Scientist: The target is a Nitrosopumilus output domain-containing protein, possibly just one domain of it: MDSSFEPYRLAVISYVELVLMRRGNTNYHLVLARLGSLYDCKIGDCYDHPQYLKTVLKDVYGEEYTSIISQIKSYLGELADVQEVIDFFKIMET

The starting binder is a nanobody: DVQLVESGGGLVQPGGSLRLSCAASGRTFDTVFMGWFRQAPGKEREFIGAISWVSGSTYYALSEYGRFTISRDNSKNTLYLQMNSLRPEDTAVYYCAAPERGLFTRAEYYDYWGQGTLVTVSS

In silico complex, binder last:
């Protein structure tokens, strides 16, 4: 079995990446760079560290943060109702 | 809309290998995942695996572990399924597909489907 055995992780992080990339490659790559420099963390690992992602996204996107979270949740559909994913977004939304 | 066209199916002997292709066109940036499915005669459509178009990370159904590999070529907007150690039980129509949203492990989430390519594994 490989690291993609957990499909919730792959889905959530992939939709995060999609939303960021559609808003512009410059800021997407800035997020990746800041996660690396501040937390030694890849974006794929941020499923386990939502607080890191929250801090970096707020720093890069400012007032757009809330709309970004809403857009990510819209891509998840019914997956947003899974408890593990709910817990992830509780941290992202506080 | 996304259009998907599979190719590379055919007749192959047991133990052989085959590489399927799926050419994607249209609004492919609206679909972050692409998956492979197959349907054998008289059976339900079966999930094989999926890949994130953005990261290249893959997820496979446990039953196909180790024999099949999904990959992509972003410059050609093309998805591949490399199938090795083929068995007669692998005979099926193979489909590539893409969901607009949600999870990627079930056919019900997939909105776009190719026409399919037939793979026959026979001695």
């Amino acid at each position: 079995m490989d690291s993609s055995f957990e499909p919730y992780r792959l889905a959530v992080i992939s939709y995060v990446e999609l939303v960021l990339m559609r808003r512009g490659n410059t800021n997407y790559h800035l997020v990746l760079a800041r996660l690396g420099s501040l937390y030694d963390c890849k974006i794929g690992d941020c499923y386990d560290h939502p607080q890191y992602l929250k801090t970096v996204l707020k720093d890069v996107y400012g007032e757009e943060y809330t709309s970004i979270i809403s857009q990510i949740k819209s891509y998840l559909g019914e997956l947003a109702d899974v408890q593990e994913v709910i817990d992830f977004f509780k941290i992202m939304e506080t | 809309d996304v259009q998907l066209v599979e190719s590379g199916g055919g007749l192959v002997q047991p133990g052989g290998s085959l590489r399927l292709s799926c050419a994607a066109s249209g609004r492919t940036f609206d679909t972050v995942f692409m998956g492979w499915f197959r349907q054998a005669p008289g059976k339900e459509r079966e999930f094989i695996g999926a890949i994130s178009w953005v990261s290249g990370s893959t997820y496979y159904a446990l039953s196909e572990y180790g024999r099949f590999t999904i990959s992509r070529d972003n410059s050609k907007n093309t998805l591949y399924l490399q199938m090795n150690s083929l068995r007669p039980e692998d005979t099926a129509v193979y489909y590539c597909a893409a969901p607009e949203r949600g999870l990627f492990t079930r056919a019900e989430y997939y909105d776009y489907w190719g026409q399919g390519t037939l793979v026959t594994v026979s001695s």

Where do they meet?

Colleague: On a helical face of the target. The binder's CDR1 loop lies along the stretch from target Leu10 to Arg22, CDR2 reaches target Pro7, Ser14, Glu17 and Met21, and CDR3 spans the surface from target Pro7 to Tyr75 and Leu79. Numbering is sequential along each chain, with no antibody scheme. All the structures and binding effects we discuss are computed predictions, not measurements.

Scientist: The starting design is our baseline. In the first trial, binder Arg101, which rests against target Tyr75, is replaced. Does the Arg101→Trp variant lose affinity?

Colleague: Yes, predicted affinity falls sharply, and no reliable bound arrangement emerges. A rigid indole may be a poor substitute for arginine's flexible, charged chain.

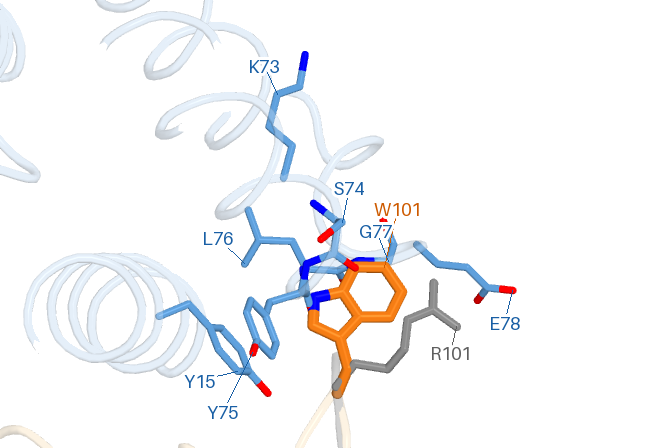
Arg101→Trp is overlaid on the earlier pose near target Ser74 and Tyr75, with the old side chain gray, the new one orange and target residues blue. The close-ups each come from a single predicted structure, whose polar contacts are dashed; a bond that most other predictions lack is treated as absent in the text.

Scientist: Binder Phe104 sits against target Pro7, Leu10 and Ala11. Does Phe104→Tyr cost us anything in binding?

Colleague: Yes, a great deal in the prediction, which cannot place the binder with confidence. The added hydroxyl would probably give up water without finding a partner in this nonpolar patch.

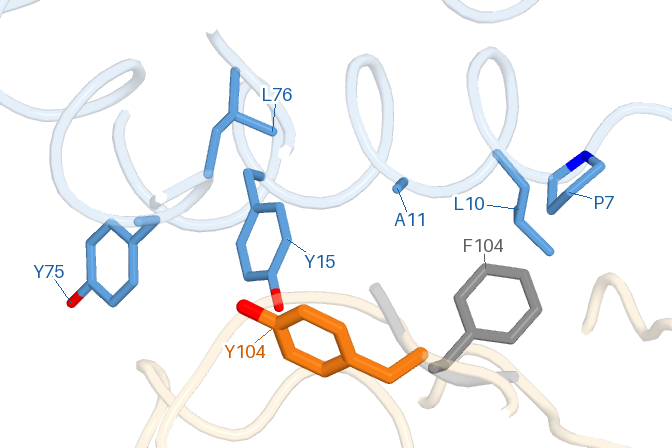
Phe104→Tyr is overlaid on the earlier pose beside target Pro7, Leu10 and Ala11.

Scientist: Binder Val32 touches target Ser14, Tyr15 and Leu18. How does Val32→Met alter recognition?

Colleague: Predicted recognition becomes much worse. There is no dependable structure to inspect, but methionine may be too long to sit as valine does against the helix.

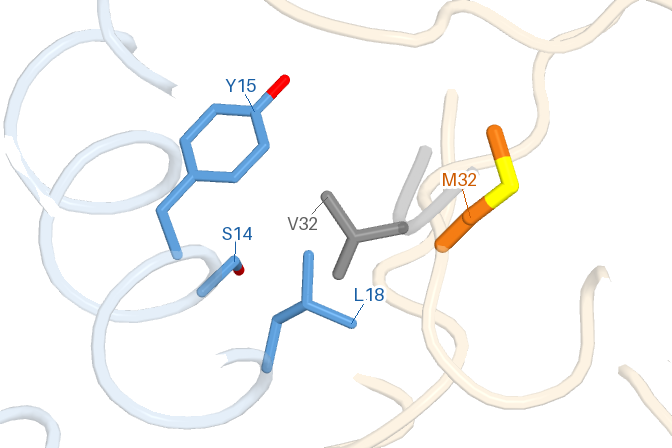
Val32→Met is shown with target Ser14, Tyr15 and Leu18.

Scientist: Binder Leu103 nestles among target Pro7, Tyr8 and Leu79. Does Leu103→Val do anything to binding at all?

Colleague: Yes, it greatly weakens modelled binding and leaves the docking uncertain. Valine is shorter and branches nearer the backbone, so it probably cannot fill the same space.

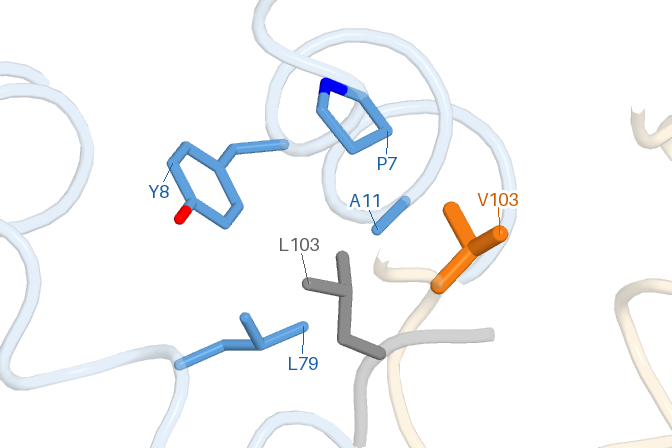
Leu103→Val is shown with target Pro7, Tyr8 and Leu79.

Scientist: Back at binder Val32, against target Ser14, Tyr15 and Leu18, how does Val32→Phe affect the favourability of binding?

Colleague: Computed favourability drops steeply, with no trustworthy placement. As with methionine, extra hydrophobic bulk seems a poor trade for valine's compact fit.

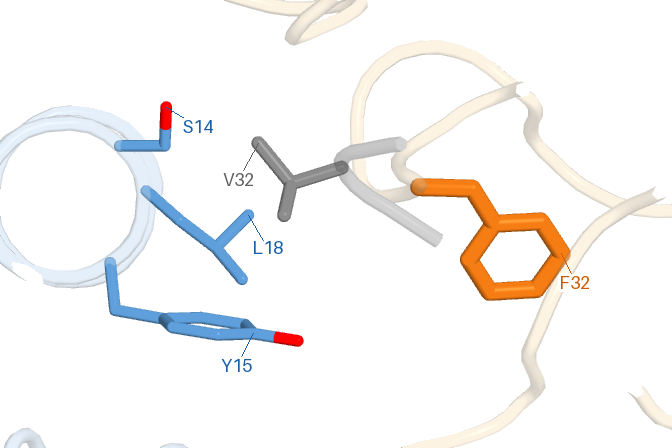
Val32→Phe appears beside target Ser14, Tyr15 and Leu18.

Scientist: What is the expected outcome of Phe104→Pro, replacing the binder ring that covers target Pro7, Leu10 and Ala11?

Colleague: Probably much diminished binding, and the complex is unresolved. Proline removes the broad aromatic surface and constrains the backbone, and either could be responsible.

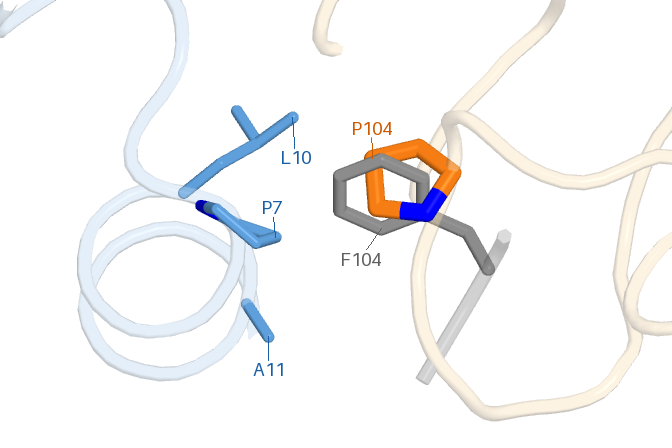
Phe104→Pro appears beside target Pro7, Leu10 and Ala11.

Scientist: Binder Ser52 hydrogen-bonds to target Ser14. Does the Ser52→Gln variant lose affinity?

Colleague: Yes, a large loss is predicted, with no convincing bound structure. Glutamine can form hydrogen bonds too, but probably overshoots such a close partner.

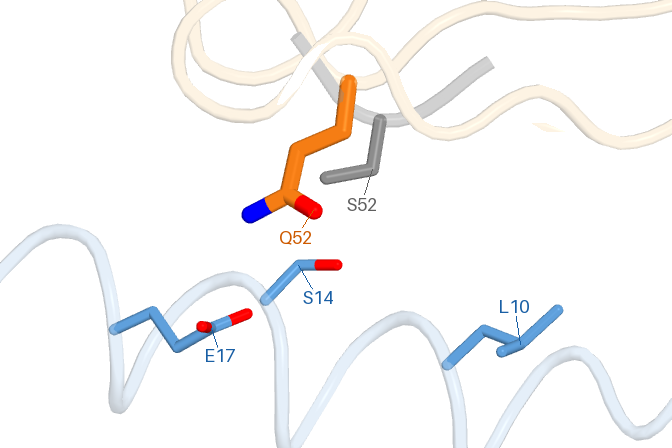
Ser52→Gln is shown with target Leu10, Ser14 and Glu17.

Scientist: Binder Val54 contacts target Glu17 and Met21, while binder Ser55 and Thr58 graze target Glu17 and Leu10, respectively. Do Val54→Ile, Ser55→Asn and Thr58→His together cost us any binding?

Colleague: No, predicted binding improves, and all three enter the baseline. Ile54 keeps valine's partners and adds target Leu18, Asn55 hydrogen-bonds to target Ser14 and Glu17, and His58 makes no lasting contact. Binder Phe29 also takes over from Val32 against target Leu18. Fuller packing and new hydrogen bonds plausibly help, though no single replacement can be credited.

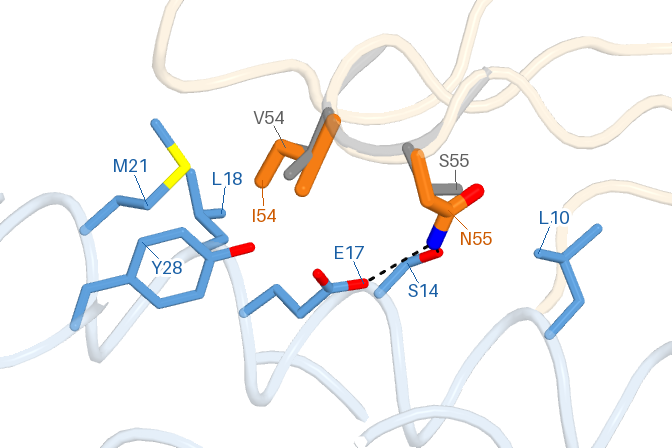
Val54→Ile and Ser55→Asn are shown with target Ser14, Glu17, Leu18 and Met21.

Scientist: Binder Ser52 bonds to target Ser14, binder Tyr59 leans on target Pro7, and binder Phe104 covers target Pro7, Leu10 and Ala11. How does combining Ser52→Thr, Tyr59→Leu and Phe104→Trp alter recognition?

Colleague: Modelled recognition is far poorer than the new baseline's, and the binder's position is uncertain. Three contacting side chains change shape at once, so the cause cannot be isolated.

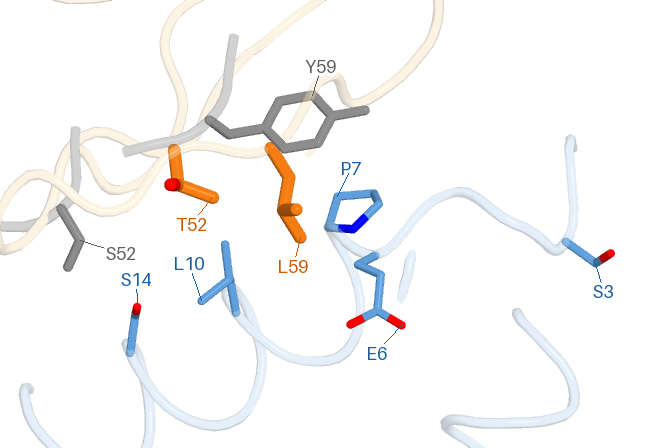
Tyr59→Leu and Ser52→Thr are shown with target Glu6, Pro7, Leu10 and Ser14.

Scientist: In this baseline, binder Arg101 lies against target Tyr75 and hydrogen-bonds to the backbone of target Ser74. Does Arg101→Ser do anything to binding?

Colleague: Yes, it is predicted to weaken it greatly. Ser101 still touches Tyr75, and binder Leu103 regains contact with target Leu79, but the backbone bond disappears. Since tryptophan also fares badly, arginine's combination of reach and hydrogen-bond donors seems important.

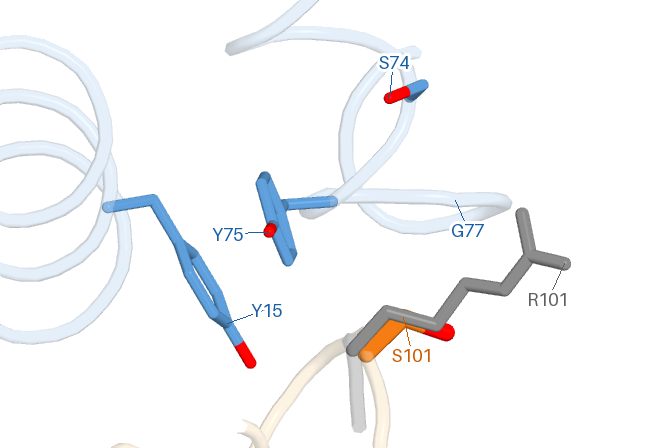
Arg101→Ser appears beside target Ser74 and Tyr75.

Scientist: Binder Pro99 has no consistent contact with the target. How does Pro99→Leu affect the thermodynamic favourability of binding?

Colleague: It goes up in the prediction, so Leu99 joins the baseline. The leucine only brushes target Tyr15. Elsewhere, binder Phe29 trades packing against target Leu18 for a backbone hydrogen bond to target Arg22, and binder Leu103 picks up target Leu79. Binder Val32 and Phe33 lose contact with target Ser14 and Tyr15, respectively. These mixed changes offer no clear explanation, although removing proline may let CDR3 settle differently.

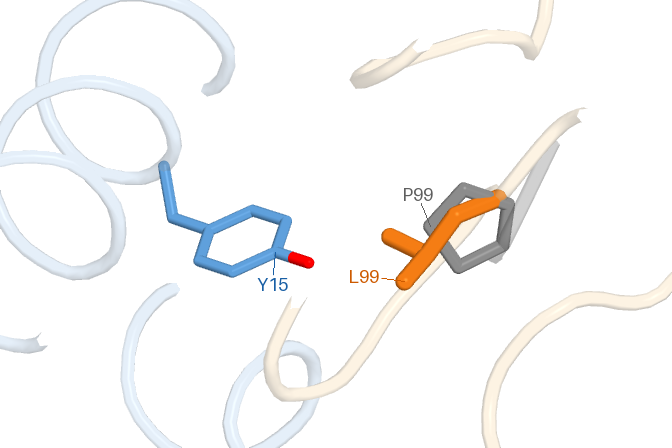
Pro99→Leu is shown with target Tyr15.

Scientist: With binder Leu103 against target Pro7, Tyr8 and Leu79, what should we expect from Leu103→Ile?

Colleague: Probably far weaker binding, with no credible docking. Isoleucine matches leucine in size but branches beside the backbone, like valine, which suggests that shape matters here beyond hydrophobicity.

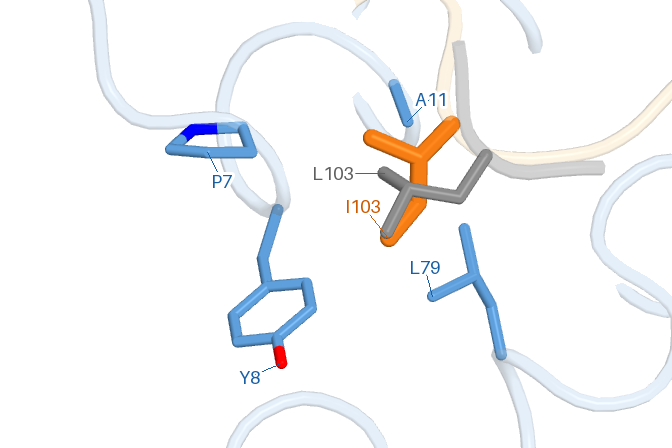
Leu103→Ile appears among target Pro7, Tyr8 and Leu79.

Scientist: Binder Ser52 still hydrogen-bonds to target Ser14. On the present baseline, does Ser52→Gln lose affinity?

Colleague: Yes, computed affinity again falls a long way. The binder shifts, and Gln52 merely skims target Ser14 and Glu17. Binder Ile54, Asn55 and Ser57 lose their respective contacts with target Glu17, Ser14 and Leu10. The longer side chain seems to push CDR2 out of place.

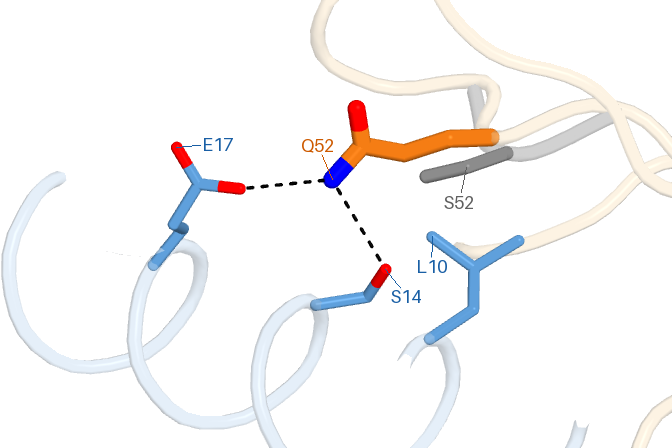
Ser52→Gln appears beside target Leu10, Ser14 and Glu17.

Scientist: Binder Tyr109 hydrogen-bonds to target Glu78. Does Tyr109→Ser cost us anything?

Colleague: No, it gains predicted binding and is carried into the baseline. Ser109 keeps a hydrogen bond to Glu78, and binder Arg106 now forms a salt bridge with that same glutamate. The smaller side chain may give the arginine room to approach.

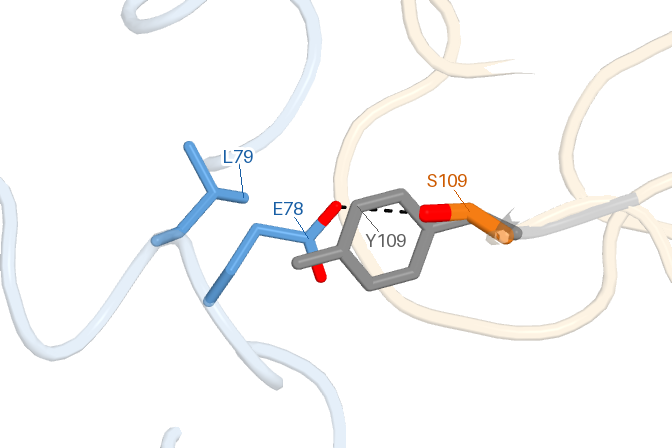
Tyr109→Ser is shown with target Glu78 and Leu79.

Scientist: Binder Ser57 rests on target Leu10. How does Ser57→Phe alter recognition?

Colleague: Predicted recognition is about the same, so the baseline keeps serine. The ring makes only glancing contact with Leu10, so its extra hydrophobic surface apparently goes unused.

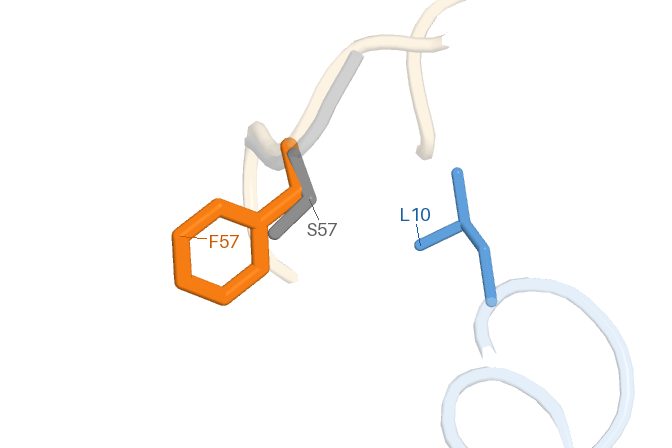
Ser57→Phe is shown with target Leu10.

Scientist: Binder Tyr59 now lies across target Glu6 and Pro7. Does Tyr59→Arg change binding at all?

Colleague: Yes, modelled binding is much weaker. Arg59 scarcely reaches target Leu10 and forms no salt bridge with Glu6. Binder His58 gains contacts with target Leu10 and Glu17, and binder Tyr60 with target Pro7. However, binder Ser52 and Asn55 lose their bonds to target Ser14, and binder Ile54 leaves target Glu17. The Tyr59 ring may help keep CDR2 aligned.

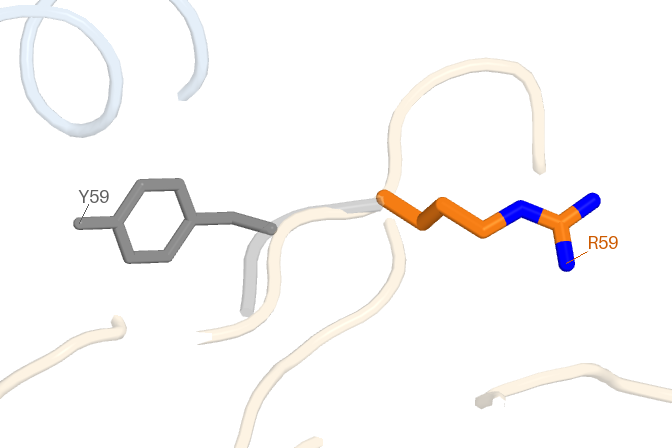
Tyr59→Arg is shown with the old binder overlaid on the new pose and no target residue near enough to draw.

Scientist: Binder Ser52 bonds to target Ser14, binder Leu99 grazes target Tyr15, and binder Arg106 pairs with target Glu78. What is the expected outcome of Ser52→Asp, Leu99→Tyr and Arg106→Lys together?

Colleague: Probably a severe loss of binding, with no reliable complex. Aspartate brings negative charge near target Glu17, tyrosine adds bulk, and lysine lacks arginine's forked tip. Any of these could contribute.

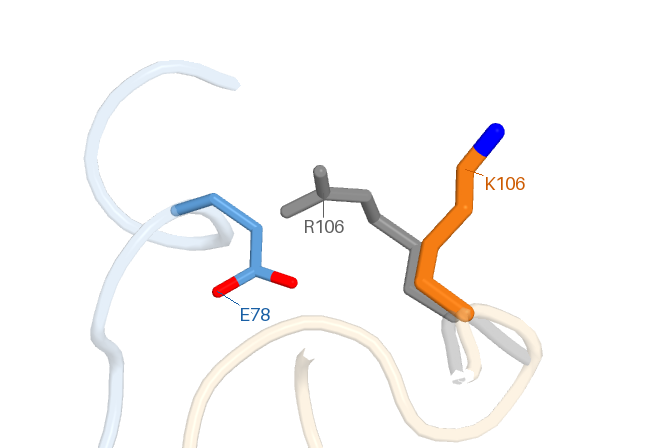
Arg106→Lys is overlaid on the earlier pose beside target Glu78.

Scientist: Binder Val32 touches target Tyr15, while binder Arg106 and Ser109 both hold target Glu78. Does a variant with Val32→Tyr, Arg106→Ala and Ser109→Asn lose affinity?

Colleague: Yes, predicted affinity is lower, so the baseline stands. Tyr32 contacts target Tyr15, Leu18 and Tyr75 and hydrogen-bonds to target Arg22. Asn109 keeps the bond to Glu78, and binder Thr105 meets target Pro7. But Ala106 cannot make the salt bridge, and binder Phe29 loses its hold on Arg22. Those losses may outweigh the gains, though this trial cannot separate the replacements.

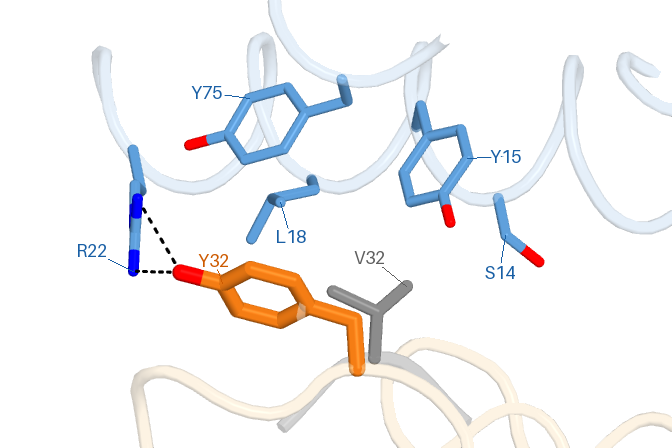
Val32→Tyr is shown with target Tyr15, Leu18, Arg22 and Tyr75.

Scientist: Which design comes out best overall?

Colleague: The one carrying Val54→Ile, Ser55→Asn, Thr58→His, Pro99→Leu and Tyr109→Ser. It is predicted to bind far better than the starting nanobody, and its interface is modelled with confidence.

Its sequence is: DVQLVESGGGLVQPGGSLRLSCAASGRTFDTVFMGWFRQAPGKEREFIGAISWINGSHYYALSEYGRFTISRDNSKNTLYLQMNSLRPEDTAVYYCAALERGLFTRAESYDYWGQGTLVTVSS

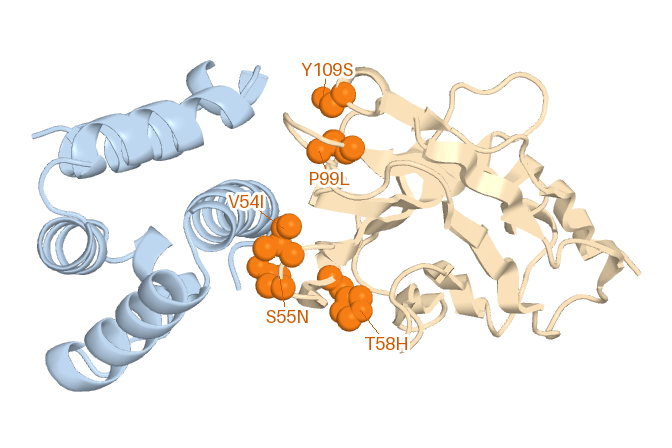
The whole final complex has the target in pale blue, the binder in pale orange and the side chains that differ from the start as orange spheres.

Scientist: So what does this target want from a binder?

Colleague: The predictions favour closely fitted hydrophobic side chains flanked by polar ones of suitable reach. In the binder's CDR3, that means Phe104 over target Pro7, Leu10 and Ala11, and Leu103 against target Tyr8 and Leu79. Binder Arg101 reaches the backbone of target Ser74, while the backbone of binder Gly102 bonds to target Tyr15 and Tyr75. Target Glu78 is well served by binder Arg106 and a small Ser109, and leucine is preferred to proline at binder position 99.

In CDR2, they favour a small Ser52 bonding to target Ser14 and an aromatic Tyr59 over target Glu6 and Pro7. Binder Ile54 and Asn55, introduced together with His58, add packing and hydrogen bonds along the helix. In CDR1, a compact Val32 suits target Tyr15. Binder Phe29 and Asp30 engage target Arg22, and binder Phe33 covers target Leu10, Ala11 and Ser14, although no trial varies those three.

The predictions argue against tryptophan or serine at binder position 101, branching beside the backbone at 103, tyrosine or proline at 104, glutamine at 52, arginine at 59, and bulkier hydrophobic residues at 32. They favour designs that add contacts while preserving the hydrogen bonds to target Ser14 and the close fit of CDR3.